The starting design is a 66-residue minibinder that lays its first strand along a strand of its target, an RlpA-like protein double-psi beta-barrel domain-containing protein. All structures and effects on binding described here are computed predictions, not laboratory measurements.

Target sequence: MSRFVVSAVFAVACSLLSGSAQAQYAGNMDDTWQSVLRRWVGNGWKPFHEGGYNFQAPSMDGRRFGAGLRAGEPVTFVAICGNCTTVRLIVRDASNTVLVDVTPRSGPSTASLTPRQTSAGSIQLIPIECRRDTCPVRYTSFTPR

Starting design: DELERYRREIKKIFDRADLFHAMSSKKGGKYYLAVFTRDEKGKKSVHYFEVKSEKDAERLLDLVLQ

Backbone model:
């Protein structure tokens, strides 16, 4: 094997040298995300994914995901966005009934619930005052265990 | 027909998982429904269901959320 493999490892490290506007926005969202993790993990909640699910969400309708809801089991969803004021966070059950619909004035969006029924629910994340056709969004769920 | 077979398989995955997230995904020019799961021991898995278009990924998502 050539030393090219070593250079590939160095190329991963070179991503830290690219101070593009995208890297700066990712860094700002990264700082905000670490604050979210400190708050919820520091209060004993376990994230489904510590790094969060990262995607671009359309400014008009946002993006929708499936999320499992378990009867009697508390769950908290947290979402943040870049290039926008906040995220409208909508949780629906399998019958498409709105269980939570929150839009903070600014910053991270949080929805906590203890579902009454187990269902294949959904989450819709809409970046509010998104300055582009799409905005970066990051979210995860947290559970007490 | 193929989406209905996927729907049934995904529903079985949902039944076995403590938690899941499902989302449309595009990777390498191909379209998927990605299903992320965590079992009772905390082990995380991802399951990809290849579809023909983003529209089909979203339709599959709708079918599994019924």
């Amino acid at each position: 094997m050539s030393r090219f493999v070593v250079s590939a490892v160095f190329a991963v490290a070179c991503s830290l040298l690219s101070g593009s506007a995208q890297a700066q926005y990712a860094g700002n969202m990264d700082d905000t995300w670490q604050s979210v993790l400190r708050r919820w993990v520091g209060n004993g909640w376990k994230p489904f994914h510590e790094g969060g699910y990262n995607f671009q969400a359309p400014s008009m309708d946002g993006r929708r995901f499936g999320a499992g809801l378990r009867a009697g089991e508390p769950v908290t969803f947290v979402a943040i966005c870049g290039n926008c004021t906040t995220v409208r966070l909508i949780v629906r059950d399998a019958s498409n009934t709105v269980l939570v619909d929150v839009t903070p004035r600014s910053g991270p969006s949080t929805a906590s619930l203890t579902p009454r029924q187990t269902s294949a629910g959904s989450i819709q994340l809409i970046p509010i005052e998104c300055r582009r056709d799409t905005c970066p969004v990051r979210y995860t769920s947290f559970t007490p265990r | 027909d193929e989406l209905e077979r996927y729907r049934r398989e995904i529903k079985k995955i949902f039944d076995r998982a403590d938690l899941f997230h499902a989302m449309s995904s595009k990777k390498g020019g191909k379209y998927y429904l990605a299903v992320f799961t965590r079992d009772e021991k905390g082990k995380k898995s991802v399951h990809y269901f290849e579809v023909k278009s983003e529209k089909d990924a979203e339709r599959l998502l709708d079918l599994v959320l019924q």

The binder's Phe20 and Ala22 form backbone hydrogen bonds with the target's Gly68 and Gly66. The binder's Leu19, His21, Met23 and Phe36 cover an aromatic patch made of target Phe48, Tyr53, Phe65 and Tyr139, while Asp62 on its second helix pairs with target Arg64. Each candidate makes replacements in the current lead, initially this design.

The first candidate has tyrosine in place of Leu19 and leucine in place of Ala22, a pair predicted to weaken binding. The original residues touch target Phe48 and bond to Gly66. The candidate cannot be placed reliably on the target, so contacts do not explain the loss.

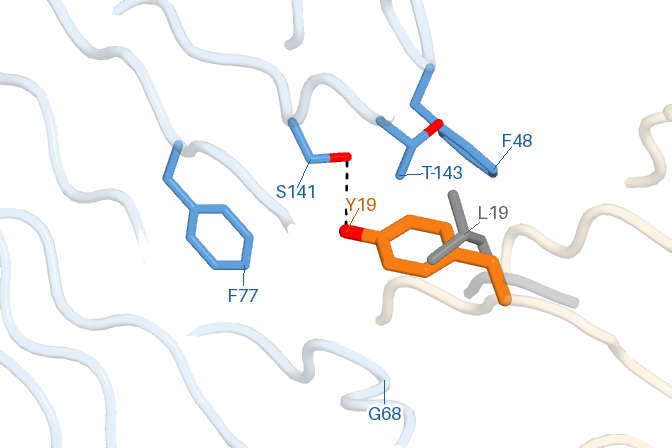
Tyrosine (orange) in place of Leu19 (gray), with target residues including Phe48 and Ser141 in blue. Dashes in these pictures mark polar contacts in a single prediction; a bond that most other predictions lack is treated as absent in the text.

Versus the current lead, a candidate with histidine in place of Leu19 and lysine in place of His21 is predicted to bind far worse. His21 normally lies among the target's aromatic rings, hydrogen bonding to Tyr139 and Ser141. A positive charge may suit that site poorly, but no dependable pose emerges and either replacement could be responsible.

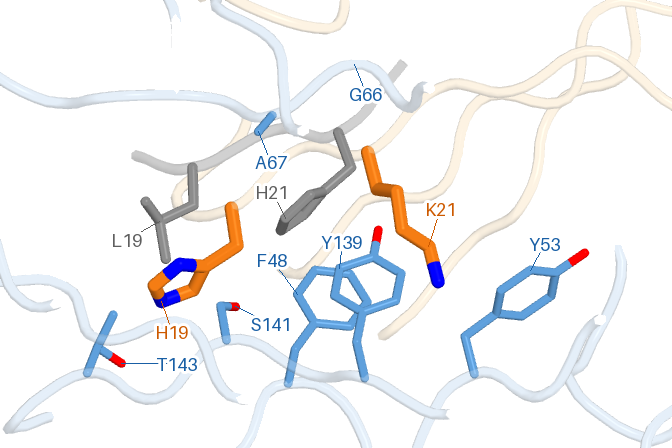
Histidine and lysine in place of Leu19 and His21, with target Phe48, Tyr139 and Ser141.

Carrying glutamate in place of Ala17, tyrosine in place of Ala22 and phenylalanine in place of Met23, the binder is expected to attach less firmly. Positions 17 and 23 keep their partners, but Tyr22 rests on target Gly66 without the backbone bond. The binder shifts and His21 loses its bond to target Ser141, suggesting that added bulk disturbs the strand pairing.

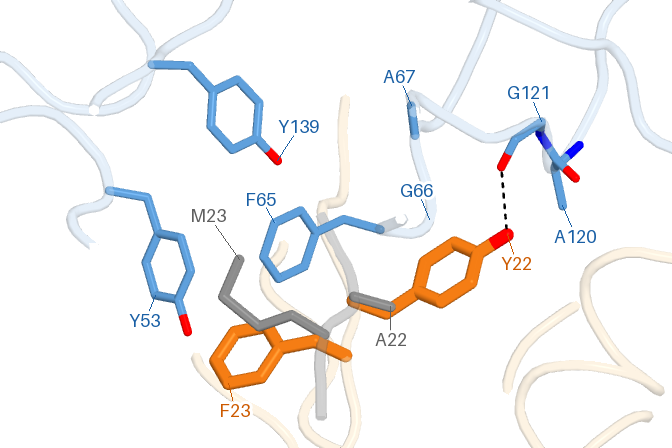
Tyrosine and phenylalanine in place of Ala22 and Met23, with target Tyr53, Phe65 and Gly66.

Prediction places glutamate in place of Asp18, where the first strand begins, below the current lead. The longer side chain reaches target Phe48 and trades a backbone bond to Arg70 for a salt bridge. However, the binder moves and Phe20 loses its backbone bond to target Gly68, which probably outweighs the gain.

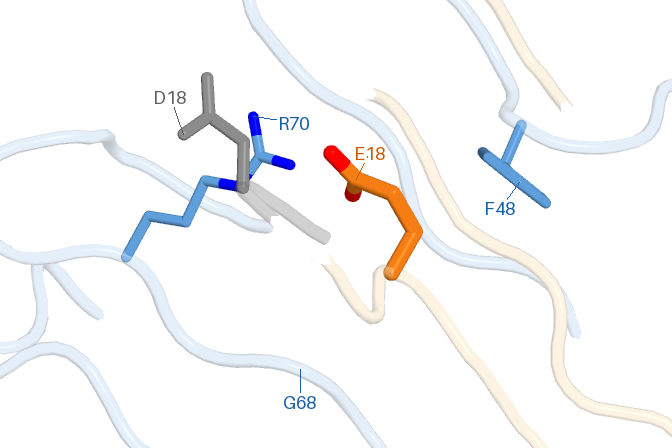
Glutamate in place of Asp18 near target Phe48 and Arg70, with the old binder overlaid on the new pose.

Tyrosine in place of Leu61 with phenylalanine in place of Leu65 weakens predicted binding. Both leucines sit on the second helix near target Gly66, which Leu65 contacts and Leu61 only grazes. Two rings may crowd this spot, though the modelled arrangement is too uncertain to tell.

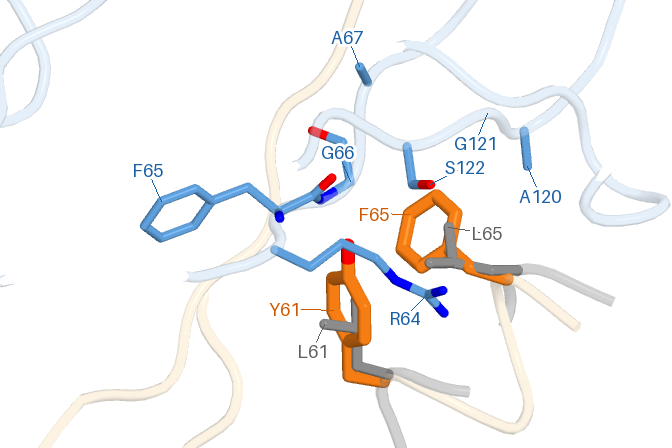
Tyrosine and phenylalanine in place of Leu61 and Leu65, with target Arg64, Gly66 and Ala120.

Compared with the current lead, a binder with proline in place of Phe36 is expected to bind worse. Phe36 reaches from the second strand to target Phe48 and Tyr53. No reliable pose results, but proline removes the aromatic ring and plausibly distorts the strand.

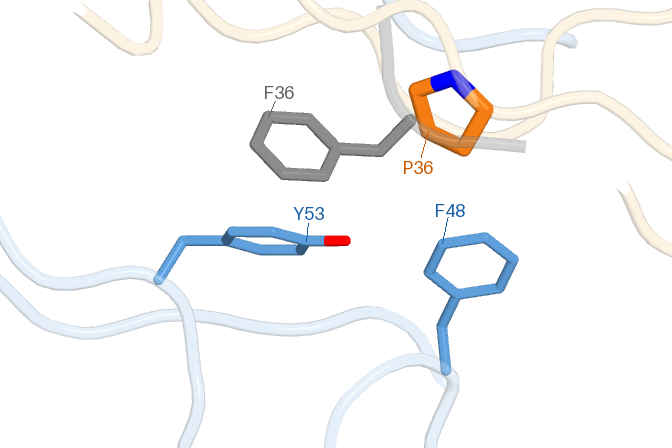
Proline in place of Phe36, with target Phe48 and Tyr53.

With asparagine in place of His21, the binder is predicted to hold less firmly. Asparagine can form hydrogen bonds, yet it may be too short to reach target Tyr139 and Ser141 as histidine does. Its own contacts remain uncertain.

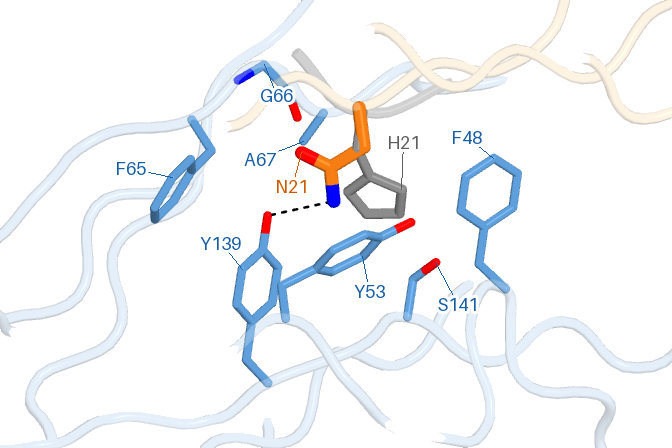
Asparagine in place of His21, with target Phe48, Tyr139 and Ser141.

Serine in place of His21 with glutamate in place of Asp62 ranks far below the current lead in predicted binding. These alter the residue facing target Tyr139 and the partner of target Arg64. Serine may leave the aromatic site underfilled, but the pose is unresolved and the two effects cannot be separated.

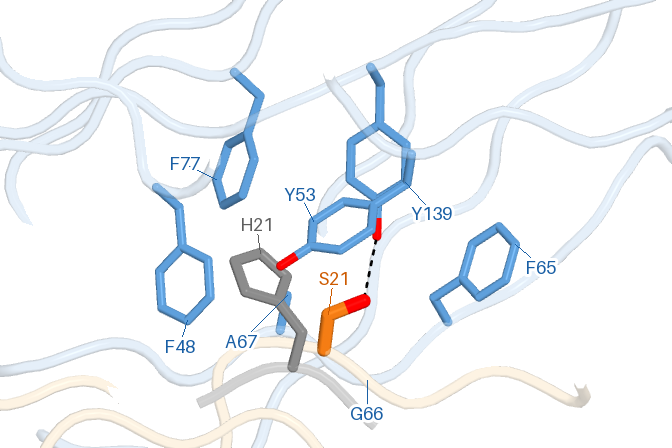
Serine in place of His21, with target Phe48, Tyr53 and Tyr139.

Glutamate in place of His21 greatly strengthens predicted binding. Glu21 keeps the hydrogen bonds to target Tyr139 and Ser141, adds one to His49, and exchanges contact with Tyr53 for Ala67. The binder's Phe36 and Lys44 also gain contacts along the target's stretch from Pro47 to His49. The carboxylate appears to have the reach and chemistry to accept bonds from several donors. This candidate becomes the current lead.

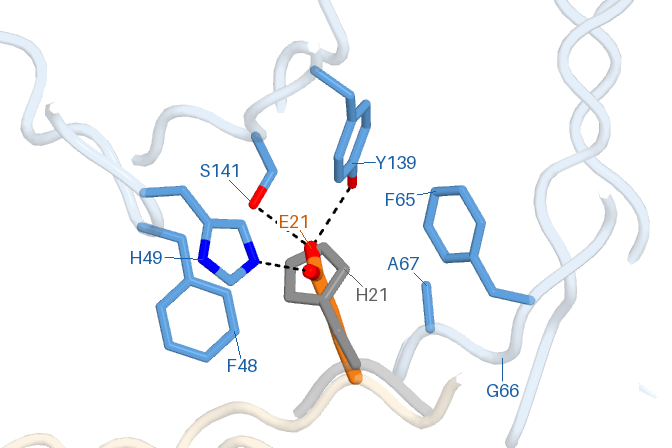
Glutamate in place of His21, with target His49, Tyr139 and Ser141.

Versus this lead, a candidate with leucine in place of Ala22, proline in place of Ser24 and valine in place of Thr37 is predicted to bind better. Leu22 keeps the backbone bond to target Gly66 and now covers that glycine too. Pro24 gives up serine's bonds to target Arg63, Val37 remains peripheral, and binder Glu58 gains a salt bridge with target Arg64. No single replacement can be credited, and all three are carried forward.

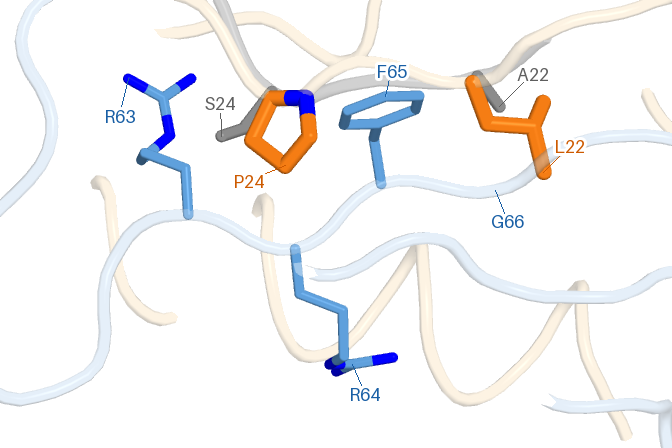
Leucine and proline in place of Ala22 and Ser24, with target Arg63, Arg64 and Gly66.

Carrying tyrosine in place of Glu21, phenylalanine in place of Glu58 and aspartate in place of Leu61, the binder is expected to attach far less firmly. Tyr21 nestles among the target's rings and bonds to Ser141, but not to His49 or Tyr139. The helix loses Glu58's salt bridge and Leu61's packing at target Arg64. Added aromatic contact apparently cannot repay these losses.

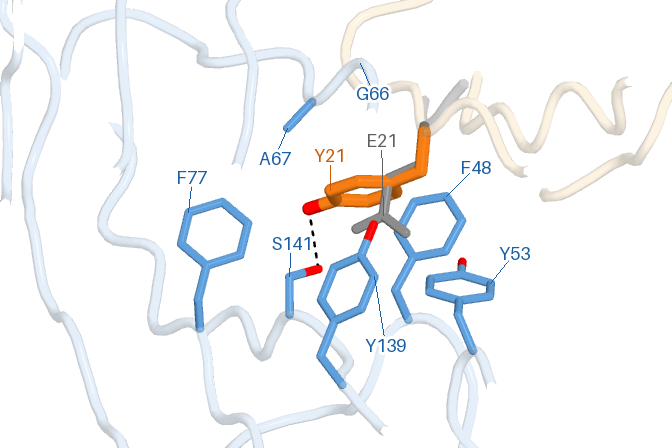
Tyrosine in place of Glu21, with target Phe48, Tyr53, Phe77 and Ser141.

Modelling puts proline in place of Glu21 with alanine in place of Leu22 far below the current lead. The binder shifts, Pro21 touches target Phe65 without glutamate's hydrogen bonds, and position 22 lets go of target Gly66. The first strand seems to lose its seating.

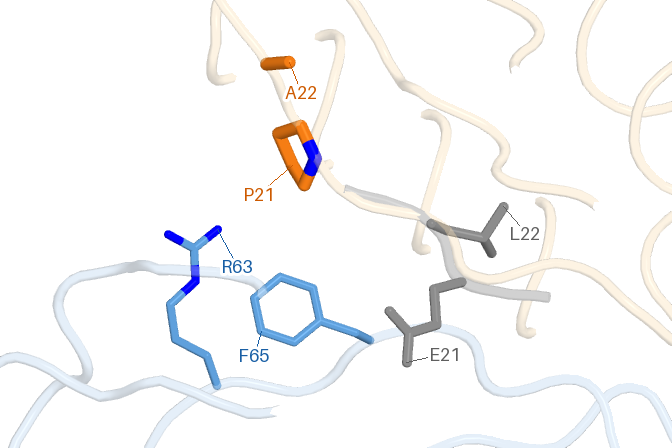
Proline and alanine in place of Glu21 and Leu22, with target Arg63 and Phe65 and the old binder overlaid on the new pose.

Tyrosine in place of Leu19 with valine in place of Ser25 strengthens predicted binding. Tyr19 retains contact with target Phe48 and adds a hydrogen bond to Ser141, while Val25 presses against target Tyr53, which serine only brushed. Either could account for the gain, and both join the current lead. It now holds Tyr19 and Leu22, the pair that fared poorly in the first candidate, so their value seems to depend on their neighbours.

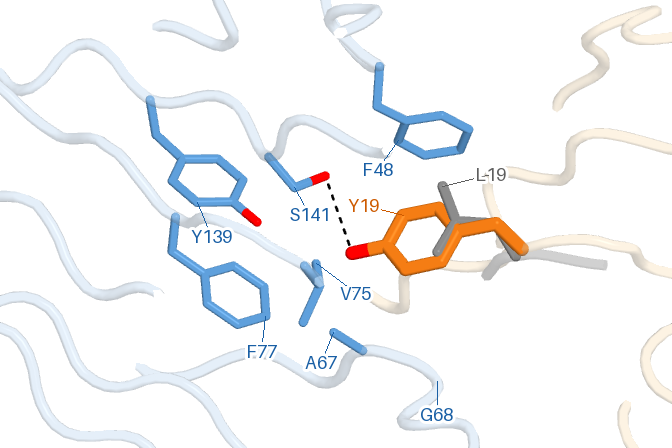
Tyrosine in place of Leu19, with target Phe48 and Ser141.

Against the new lead, a candidate with methionine in place of Phe20 and isoleucine in place of Leu22 is predicted to bind about equally well. Both positions lose their packing but keep their backbone bonds to target Gly68 and Gly66. New contacts from binder Phe14 to target Gly68 and Arg70 may compensate. Neither replacement is kept.

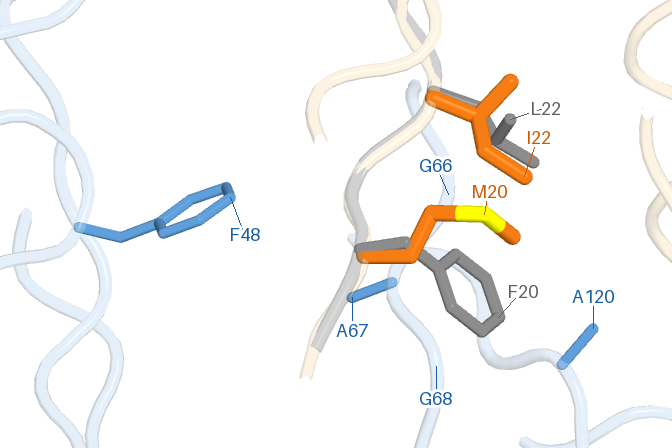
Methionine and isoleucine in place of Phe20 and Leu22, with target Gly66, Gly68 and Ala120.

With glutamate in place of Asp62 and phenylalanine in place of Leu65, the binder is expected to hold less firmly. Phe65 of the binder spreads beyond target Ala120 onto Gly66, Gly121 and Ser122. Yet binder positions 58 and 62 both lose their salt bridges to target Arg64, which likely costs more than the ring provides.

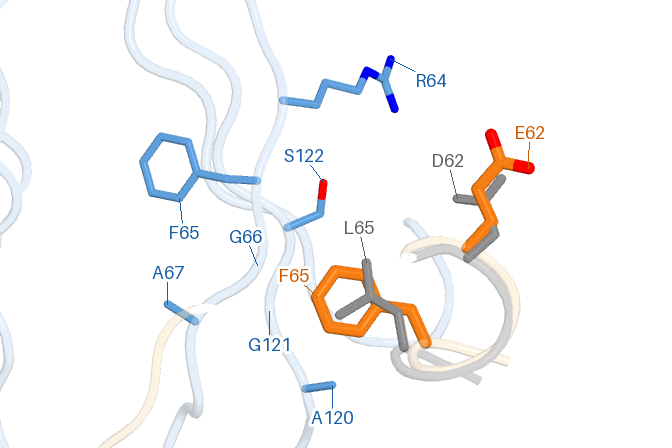
Glutamate and phenylalanine in place of Asp62 and Leu65, with target Arg64, Ala120 and Ser122.

Prediction sets serine in place of Glu54 roughly level with the current lead, which is retained. This helix glutamate only skims target Arg63 and serine makes no lasting contact, so little seems to be at stake.

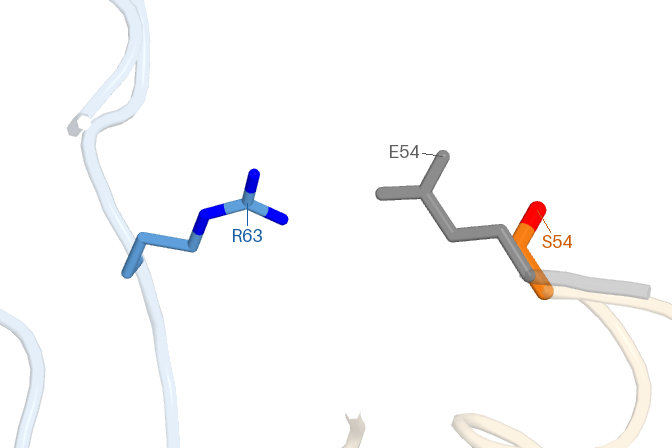
Serine in place of Glu54, with target Arg63.

Proline in place of Glu21, this time alone, greatly weakens predicted binding. Contact with target Tyr53 replaces the hydrogen bond network, the binder moves, and Leu22 loses its backbone bond to target Gly66. Lacking both a carboxylate and a backbone NH, proline probably removes the anchor and deforms the strand.

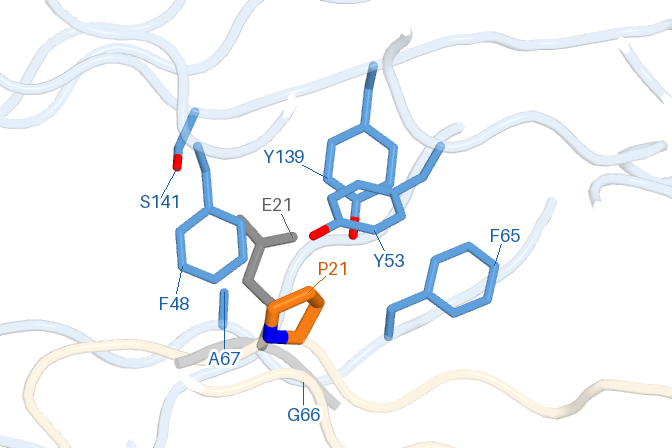
Proline in place of Glu21, with target Tyr53, Tyr139 and Ser141.

Versus the current lead, a binder with glutamine in place of Glu54 is expected to bind about as well. Both side chains scarcely reach target Arg63. Binder Glu58 loses its salt bridge to target Arg64 at no evident cost, hinting that this pairing is dispensable. The lead stands.

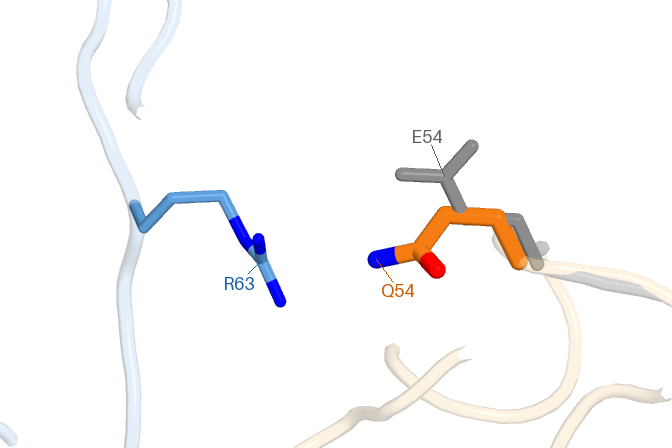
Glutamine in place of Glu54, with target Arg63.

Carrying tyrosine in place of Arg38 on its second strand, the binder is predicted to attach less firmly. The ring meets target Lys46 and Phe48, but arginine's hydrogen bond to target Thr143 disappears, as does binder Lys44's bond to the backbone of target Pro47. Polar links seem to matter more here than extra packing.

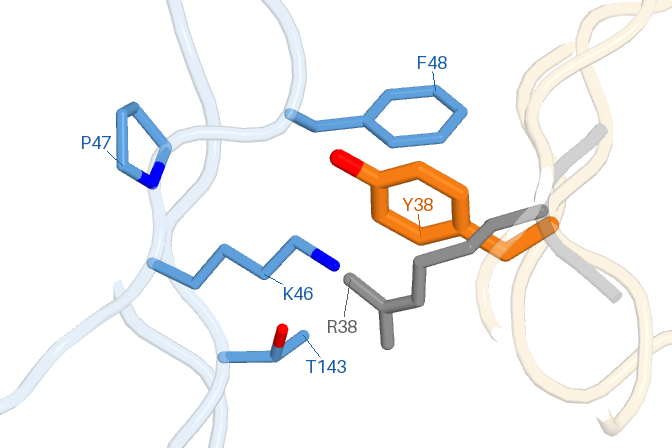
Tyrosine in place of Arg38, with target Lys46, Phe48 and Thr143.

The best design is therefore the lead carrying Tyr19, Glu21, Leu22, Pro24, Val25 and Val37. It is predicted to bind far better than the starting design, with a confidently modelled interface.

Final design: DELERYRREIKKIFDRADYFELMPVKKGGKYYLAVFVRDEKGKKSVHYFEVKSEKDAERLLDLVLQ

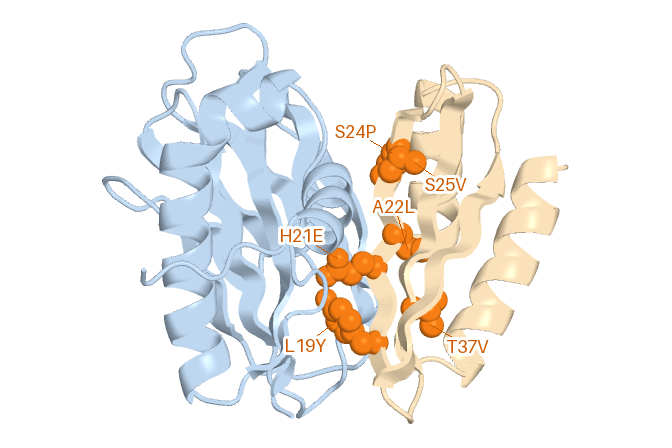
The final complex, with the target pale blue, the binder pale orange and the replaced side chains as orange spheres.

The predictions favor a binder whose backbone at positions 20 and 22 pairs with target Gly68 and Gly66, with some freedom in the hydrophobic side chains there. The clearest preference is for glutamate at binder position 21, bonding to target His49, Tyr139 and Ser141. Around it, aromatic or nonpolar side chains at 19, 23, 25 and 36 cover target Phe48 and Tyr53, and tyrosine at 19 adds a hydrogen bond. At the edges, the favored designs keep Arg38 bonded to target Thr143 and Asp62 paired with target Arg64, while position 54 tolerates other polar residues. The predictions argue against proline at 21 or 36, and against larger side chains that gain contact at the expense of strand pairing or these polar links.